# A nanobody against ribonuclease VapC

The target is the archaeal ribonuclease VapC: MTVIDTNVLVYAVLRDSEFNEGARRLLASLERWVVPSIVLYELYWFFREEGYGGEEINAVISSILRSPRTKVVGDGGKYTKRALELTKNPKRFNDMVILATAQDFGRLATYDKKLRRDAERLGIDLLP

The starting nanobody, numbered sequentially along its chain, is: QVQLVESGGGLVQAGGSLRLSCAVSGRTDSTDFMGWFRQAPGKEREFVAGIVWFLETTYVADSAKGRFTISRDNAKNSVYLQMDSLKPEDTALYYCAAAEYFRYLAYPRTSGYDYWGQGTQVTVSS

Predicted structure:
């Protein structure tokens, strides 16, 4: 199963994004999307900063949560603990939580170059 | 230009089933949400069911929950409304509609949809 990073969902939602069609094809190719809770929190704040209204943000997040493909993964402390061990730059803590989650699922979908390099070092398969 | 063509309507006995289809043509990669609406004579057009294409998330009006199922077939570029346990009050002209993303996430409102089909008649006899 594939862990989905925040930017994949952002690009799939933002129709004007250069990567919109690629992100949608990527998601369509996967029967299940492992979505860490922290990704959903990041999506909320991203759209808030983009000027989206509360109803619009709620609808987008709710639509993702209700998708039959979405598997939301909570933490229970496991991924936080692992992320604390991985984190060297505190600004990248959320990325380390996502990376720690991807260690359990074996594959990570992300467009973030730094996160892709981290995943490679840990033997995590990447998409695209 | 997006074009929507409904089919599958007809006359059915109460308790029966019908499957409506909506064929989508044109540049459909620009449509994020597909919906079914219906309009009975003398009444306002009302939301029946909708689907977010790339997420496959579905929404069904309370009057249709448990009876109607919306789905899509990406290969055929089509949306379906499976209607089971039909009642005489389901008699209406059924429209397929499509919307751009976000404007459509206020999804029960007709004003959120950019494209409409001509409709297919469903008549449920008692």

Every structure and effect described here comes from computational prediction, and none is measured.

## The three binding loops

The first candidate puts phenylalanine in place of the binder's Asp29, tyrosine in place of Asp32, aspartate in place of Thr57 and histidine in place of Tyr59. Once these mutations are made, the predicted interaction is severely undermined, with no reliable binding mode. In the parent, Asp32 forms salt bridges with target Arg15 and Arg24, and Thr57 hydrogen-bonds to the backbone of target Ser63 and Ser67. Either loss could matter, but neither is isolated.

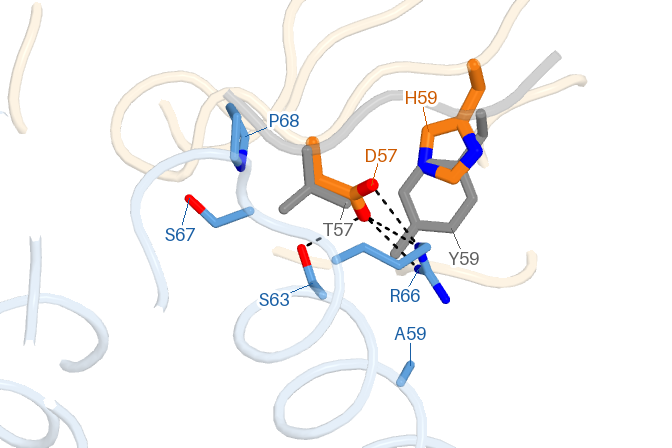
Aspartate replaces Thr57 and histidine replaces Tyr59 near target Ser63, Arg66 and Ser67, with old side chains gray, new ones orange and target residues blue. Throughout, dashed lines are the polar contacts of just the one model drawn; the discussion ignores those that don't recur across predictions.

With valine in place of Thr31, leucine in place of both Phe54 and Glu100, and tryptophan in place of Phe102, binding is predicted to be favoured over the starting design. Phe54 lies against target Ala12, Val13 and Arg24, whereas Leu54 meets target Leu27, Ala28 and Trp33. The backbones of Val31, Leu54 and Leu100 gain hydrogen bonds to target Arg24, Arg69 and Arg15, respectively. These may outweigh lost contacts, including those of Tyr101 with target Val13 and Val60. This candidate becomes the parent.

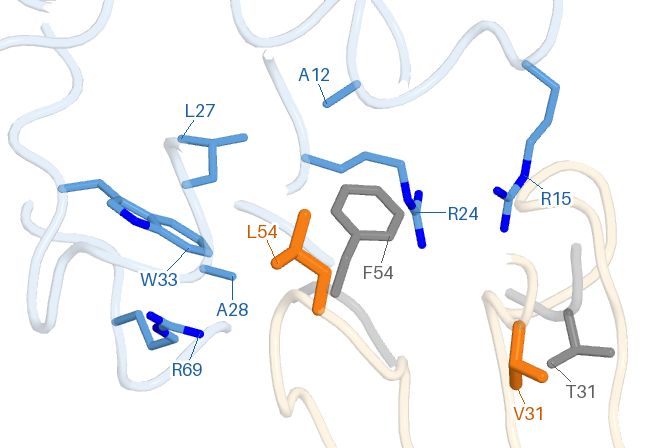
Leucine replaces Phe54 and valine replaces Thr31 near target Arg24, Ala28, Trp33 and Arg69.

Predicted affinity with tyrosine in place of Trp102 and glycine in place of Ala106 declines steeply, and the binder's placement becomes uncertain. The parent's Trp102 covers target Val13 and Val60, while Ala106 only grazes target Ala59. A smaller, more polar ring may suit the valines poorly, although the glycine could also contribute.

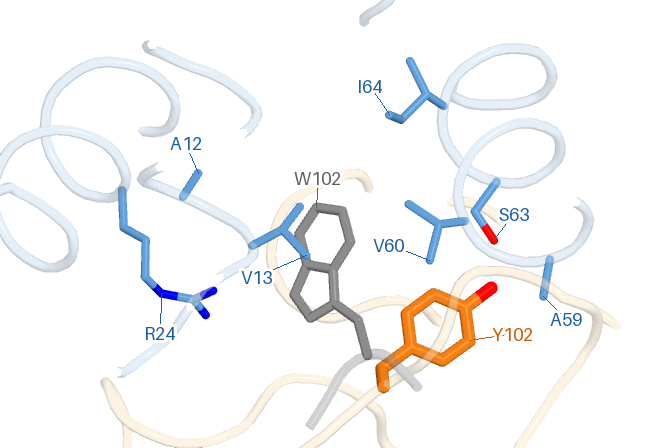
Tyrosine replaces Trp102, overlaid on the parent's pose near target Val13 and Val60.

With valine in place of Arg103, the modelled grip is far looser than before. The arginine rests against target Tyr52, and without it no dependable complex emerges. A short, branched side chain probably cannot supply the same reach or polar interactions.

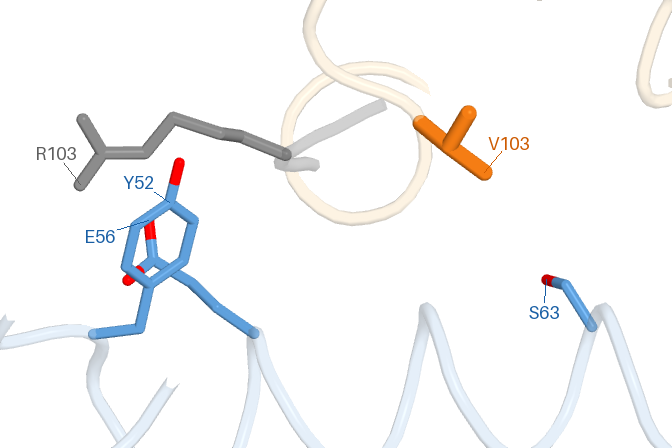
Valine replaces Arg103, overlaid on the parent's pose near target Tyr52 and Glu56.

## CDR2 and the middle of CDR3

Once leucine stands in place of the binder's Glu56, the predicted interaction is strengthened. Glutamate touches target Pro68 and forms a salt bridge with target Arg69; leucine gives up the bridge and lies against both residues. Nonpolar contact with the proline ring and arginine stem appears to be worth more here than the charge pair. Elsewhere, the Asp29 backbone gains a hydrogen bond to target Arg24, while Thr57 loses one to target Ser67. Leu56 is carried forward.

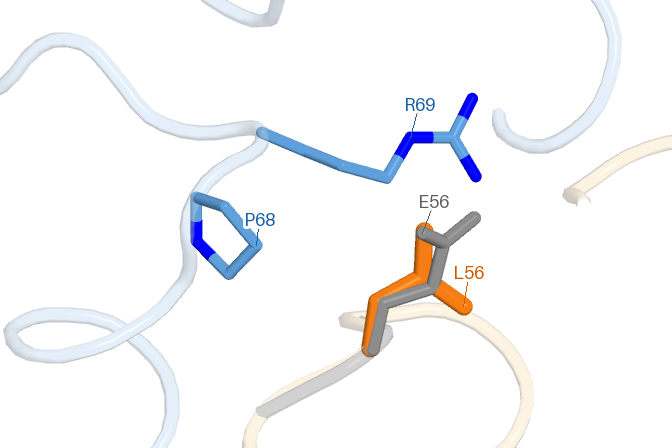
Leucine replaces binder Glu56 beside target Pro68 and Arg69.

With proline in place of Thr57 and valine in place of Leu105, binding is expected to be strongly disfavoured, and the model settles on no clear arrangement. Thr57 hydrogen-bonds to both the backbone and side chain of target Ser63, whereas Leu105 merely brushes target Val60. Proline, lacking both a hydroxyl and an amide hydrogen, is the likelier cause, though it is not tested alone.

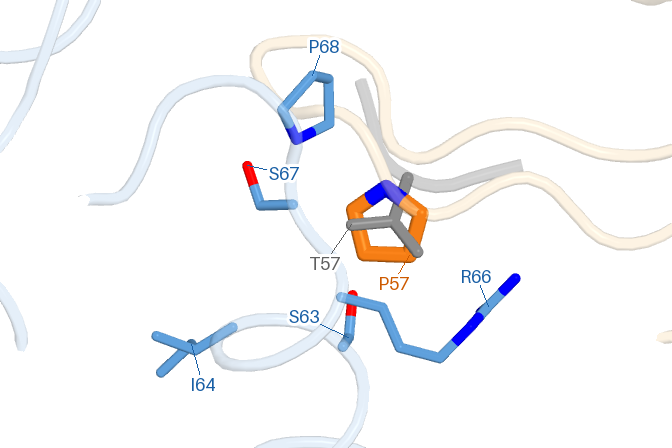
Proline replaces Thr57, overlaid on the parent's pose near target Ser63 and Arg66.

Computed affinity with glycine in place of Tyr104 declines from the parent's. Neither residue holds a lasting contact with the target, so the effect is presumably indirect. The binder's Tyr107 loses contact with target Ala59, which suggests a shift in the loop.

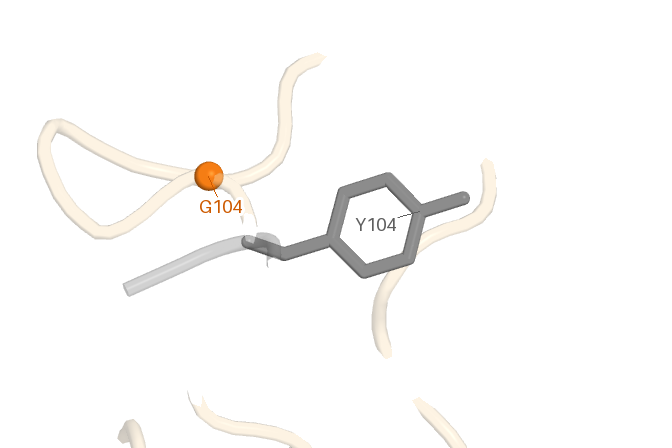
Glycine replaces Tyr104, with no target residue close enough to draw.

With tyrosine in place of Leu56, the predicted grip is much looser. Leucine's fit against target Pro68 and Arg69 gives way to an uncertain placement of the whole binder. This site may accommodate a compact aliphatic group better than a long, hydroxyl-bearing ring.

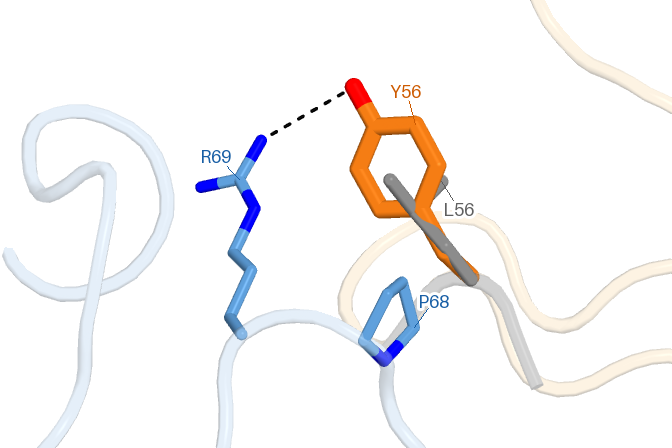
Tyrosine replaces Leu56 beside target Pro68 and Arg69.

Once phenylalanine is put in place of Leu56 and valine in place of Thr57, the modelled interaction is greatly undermined. Phenylalanine still meets target Pro68 and Arg69. Valine resembles threonine in shape but has no hydroxyl, and the hydrogen bonds to target Ser63 disappear. Backbone bonds from Asp29 to target Arg24 and from Leu54 to target Arg69 also go, so lost polar pairing is a plausible explanation.

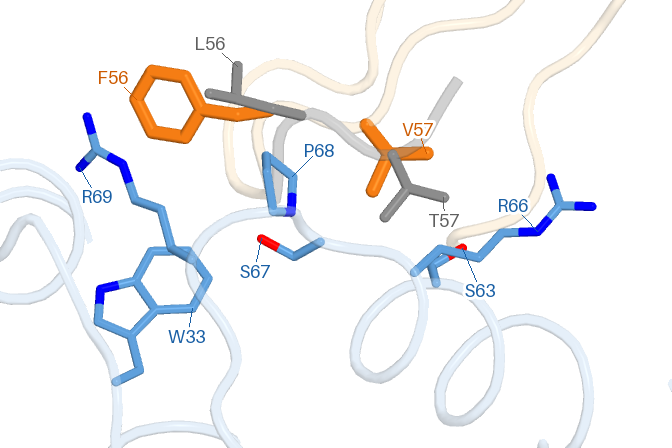
Valine replaces Thr57 and phenylalanine replaces Leu56 near target Ser63, Arg66, Pro68 and Arg69.

With tryptophan in place of Leu55 and threonine in place of Leu56, binding is predicted to be heavily disfavoured. Tryptophan keeps leucine's contacts with target Trp33, Ser63 and Ile64 and reaches on to target Leu9, Val13 and Leu27. Threonine, however, scarcely reaches target Pro68 and Arg69, and Asp29 and Val31 lose their backbone bonds to target Arg24. Added contact at one position evidently need not repay losses around it.

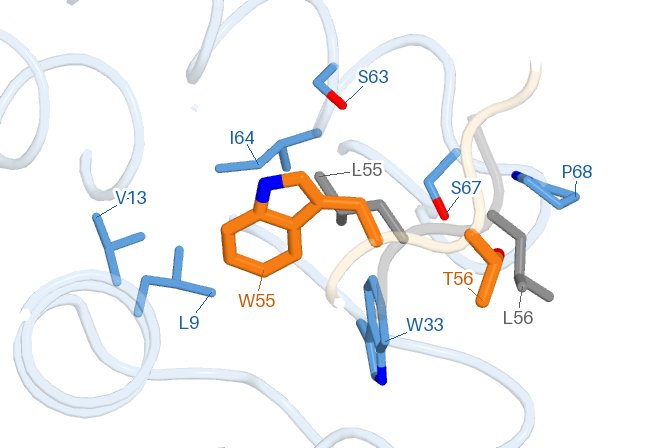
Tryptophan replaces Leu55 and threonine replaces Leu56 near target Val13, Trp33, Ile64 and Pro68.

## The far end of CDR3 and the interface rim

Predicted affinity with asparagine in place of Pro108 and alanine in place of Gly112 improves on the parent's. Neither position engages the target consistently, before or after. Yet Trp102 now meets target Ser63, and Tyr104 meets target Tyr52 and Val60, while Tyr107 leaves target Ala59. Replacing proline and glycine changes backbone preferences and may reshape the loop. Both mutations pass into the parent.

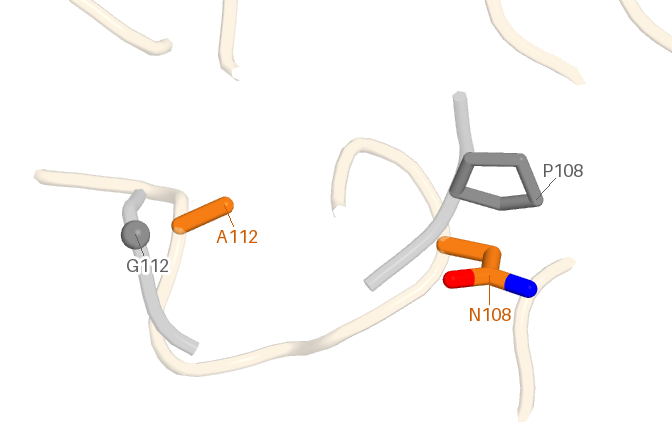
Asparagine replaces Pro108 and alanine replaces Gly112, with no target residue close enough to draw.

With valine in place of Asp29, leucine in place of Val31, phenylalanine in place of Leu56 and serine in place of Leu105, the computed grip is far looser. Removing Asp29 should relieve repulsion from target Glu21, but the candidate also alters the Leu56 contact and removes the leucine lying against target Glu55 and Glu56. No trustworthy structure emerges, and the causes cannot be separated.

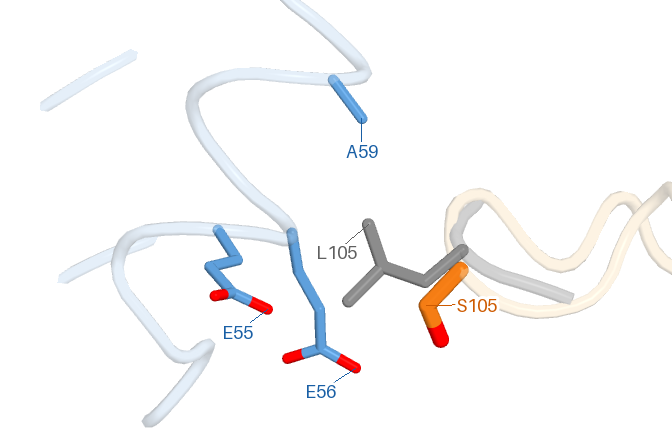
Serine replaces Leu105, overlaid on the parent's pose near target Glu55, Glu56 and Ala59.

Once alanine stands in place of Tyr59, the predicted interaction is sharply undermined. Tyrosine only skims target Ala59, Ser63 and Arg66, and alanine makes no persistent contact. So small a difference in contacts does not explain so large a loss.

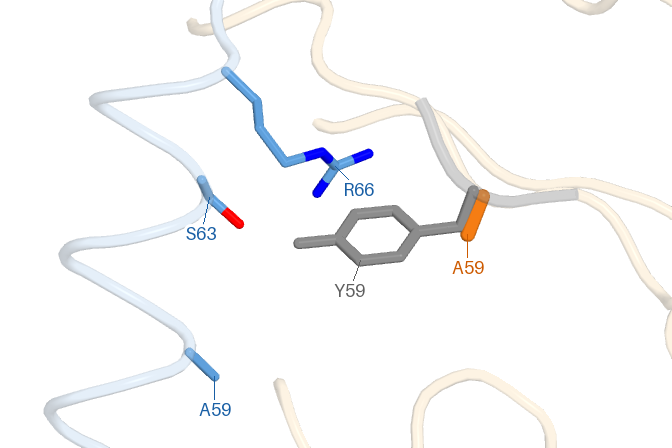
Alanine replaces binder Tyr59 near target Ala59, Ser63 and Arg66.

## CDR2 and CDR3 along the target helices

With arginine in place of Leu56, isoleucine in place of Thr58, valine in place of Leu100 and lysine in place of Tyr104, binding is expected to be strongly disfavoured. In the parent, the backbones of Thr58 and Leu100 bond to target Arg66 and Arg15; the candidate has no well-defined complex. Positive charge beside target Arg69, or loss of the ring against target Tyr52 and Val60, could contribute.

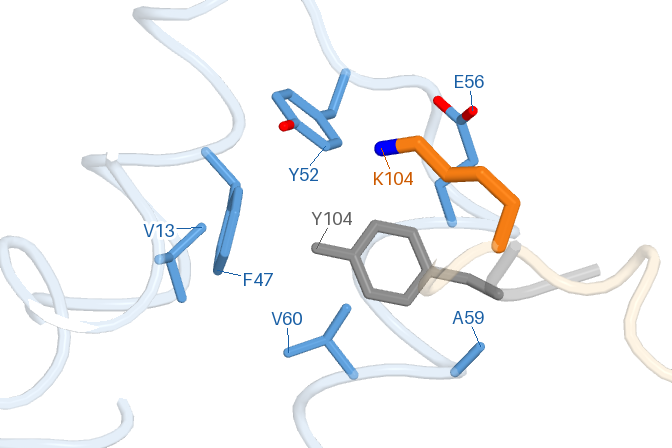
Lysine replaces Tyr104, overlaid on the parent's pose near target Tyr52, Glu56 and Val60.

Modelled affinity with leucine in place of Tyr104 falls below the parent's. Leucine keeps the contact with target Val60 but exchanges target Tyr52 for Ala59. Losing the aromatic partner may cost more than is recovered, even though Trp102 also gains contact with target Val60.

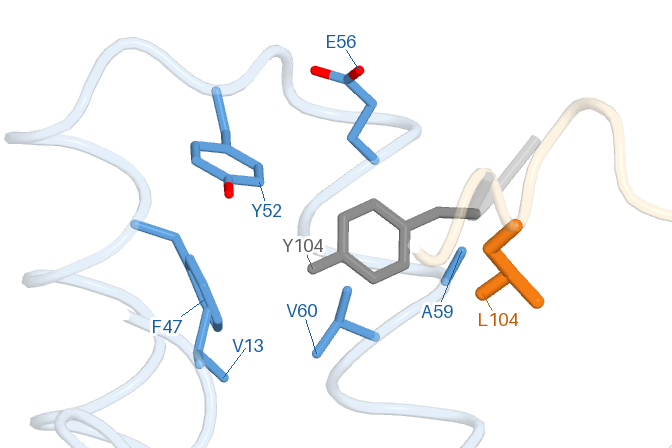
Leucine replaces Tyr104 near target Tyr52, Ala59 and Val60.

With aspartate in place of Leu54 and arginine in place of Leu105, the predicted grip is much looser, and the binding mode is unresolved. Leu54 lies against target Arg24 and Ala28, and Leu105 against target Glu55 and Glu56. The new charges look complementary, but these sites may chiefly reward contact with the hydrocarbon stems of their charged residues.

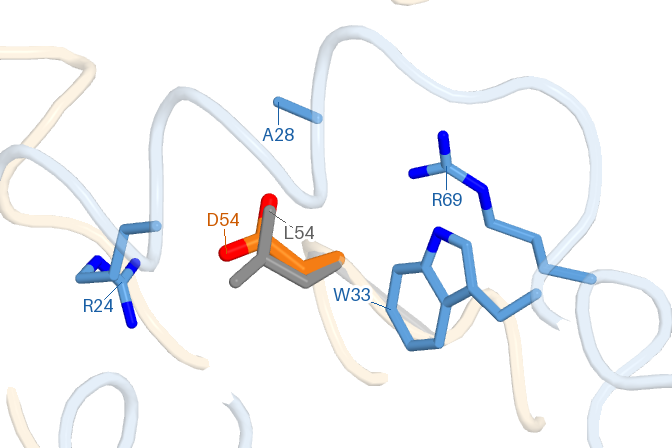
Aspartate replaces Leu54, overlaid on the parent's pose near target Arg24, Ala28 and Trp33.

Once glycine is put in place of both Tyr104 and Ala106, the predicted interaction is strengthened. Gly104 surrenders the ring's contacts and only grazes the target, and position 106 remains unengaged. However, Arg103 now lies against target Tyr52 and forms a salt bridge with target Glu56, while Leu105 gains target Ala59. A more flexible loop may let these neighbours settle. Gly104 alone is unfavourable in an earlier parent, so the benefit seems to depend on Gly106, the mutations at 108 and 112, or both. The two glycines are kept.

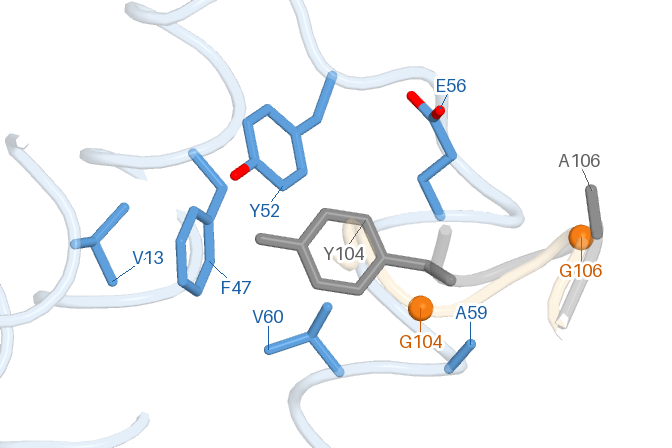
Glycines replace Tyr104 and Ala106 near target Tyr52, Glu56, Ala59 and Val60.

## The whole interface

This last candidate is the best overall, with a confidently modelled interface and predicted binding far better than at the start: QVQLVESGGGLVQAGGSLRLSCAVSGRTDSVDFMGWFRQAPGKEREFVAGIVWLLLTTYVADSAKGRFTISRDNAKNSVYLQMDSLKPEDTALYYCAAALYWRGLGYNRTSAYDYWGQGTQVTVSS

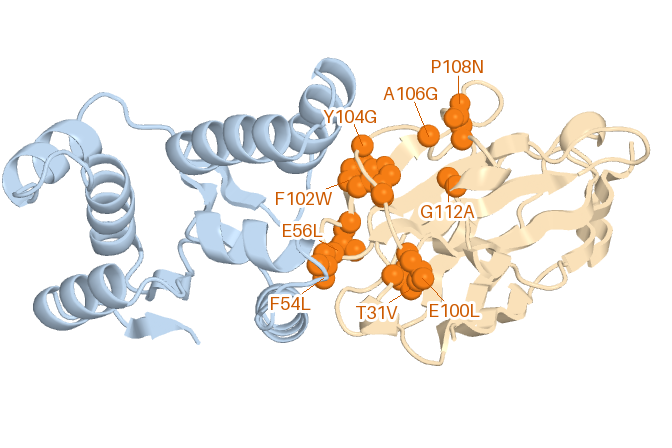
The final complex shows the target in pale blue, the binder in pale orange and side chains that differ from the start as orange spheres.

The predictions favour leucines at binder positions 54, 55 and 56, covering target Ala28, Trp33, Ile64, Pro68 and the adjacent arginines. Beside them, Thr57 offers a small hydroxyl side chain to target Ser63. Asp32 pairs with target Arg15 and Arg24, and backbone groups from all three loops hydrogen-bond to the target's arginines.

In CDR3, the favoured arrangement sets Trp102 against target Ser63, Arg103 against target Tyr52 and Glu56, and Leu105 along target Glu55, Glu56 and Ala59. Residues with little direct contact also count: Tyr59 is worth keeping, and mutations that appear to reshape CDR3 are best judged in combination.

The predictions disfavour valine at 103, tyrosine at 56 and alanine at 59. Less certainly, because the evidence comes from combined mutations, they also argue against removing the hydroxyl at 57, enlarging Leu55, or replacing interface leucines with charged residues, even where the target offers an opposite charge.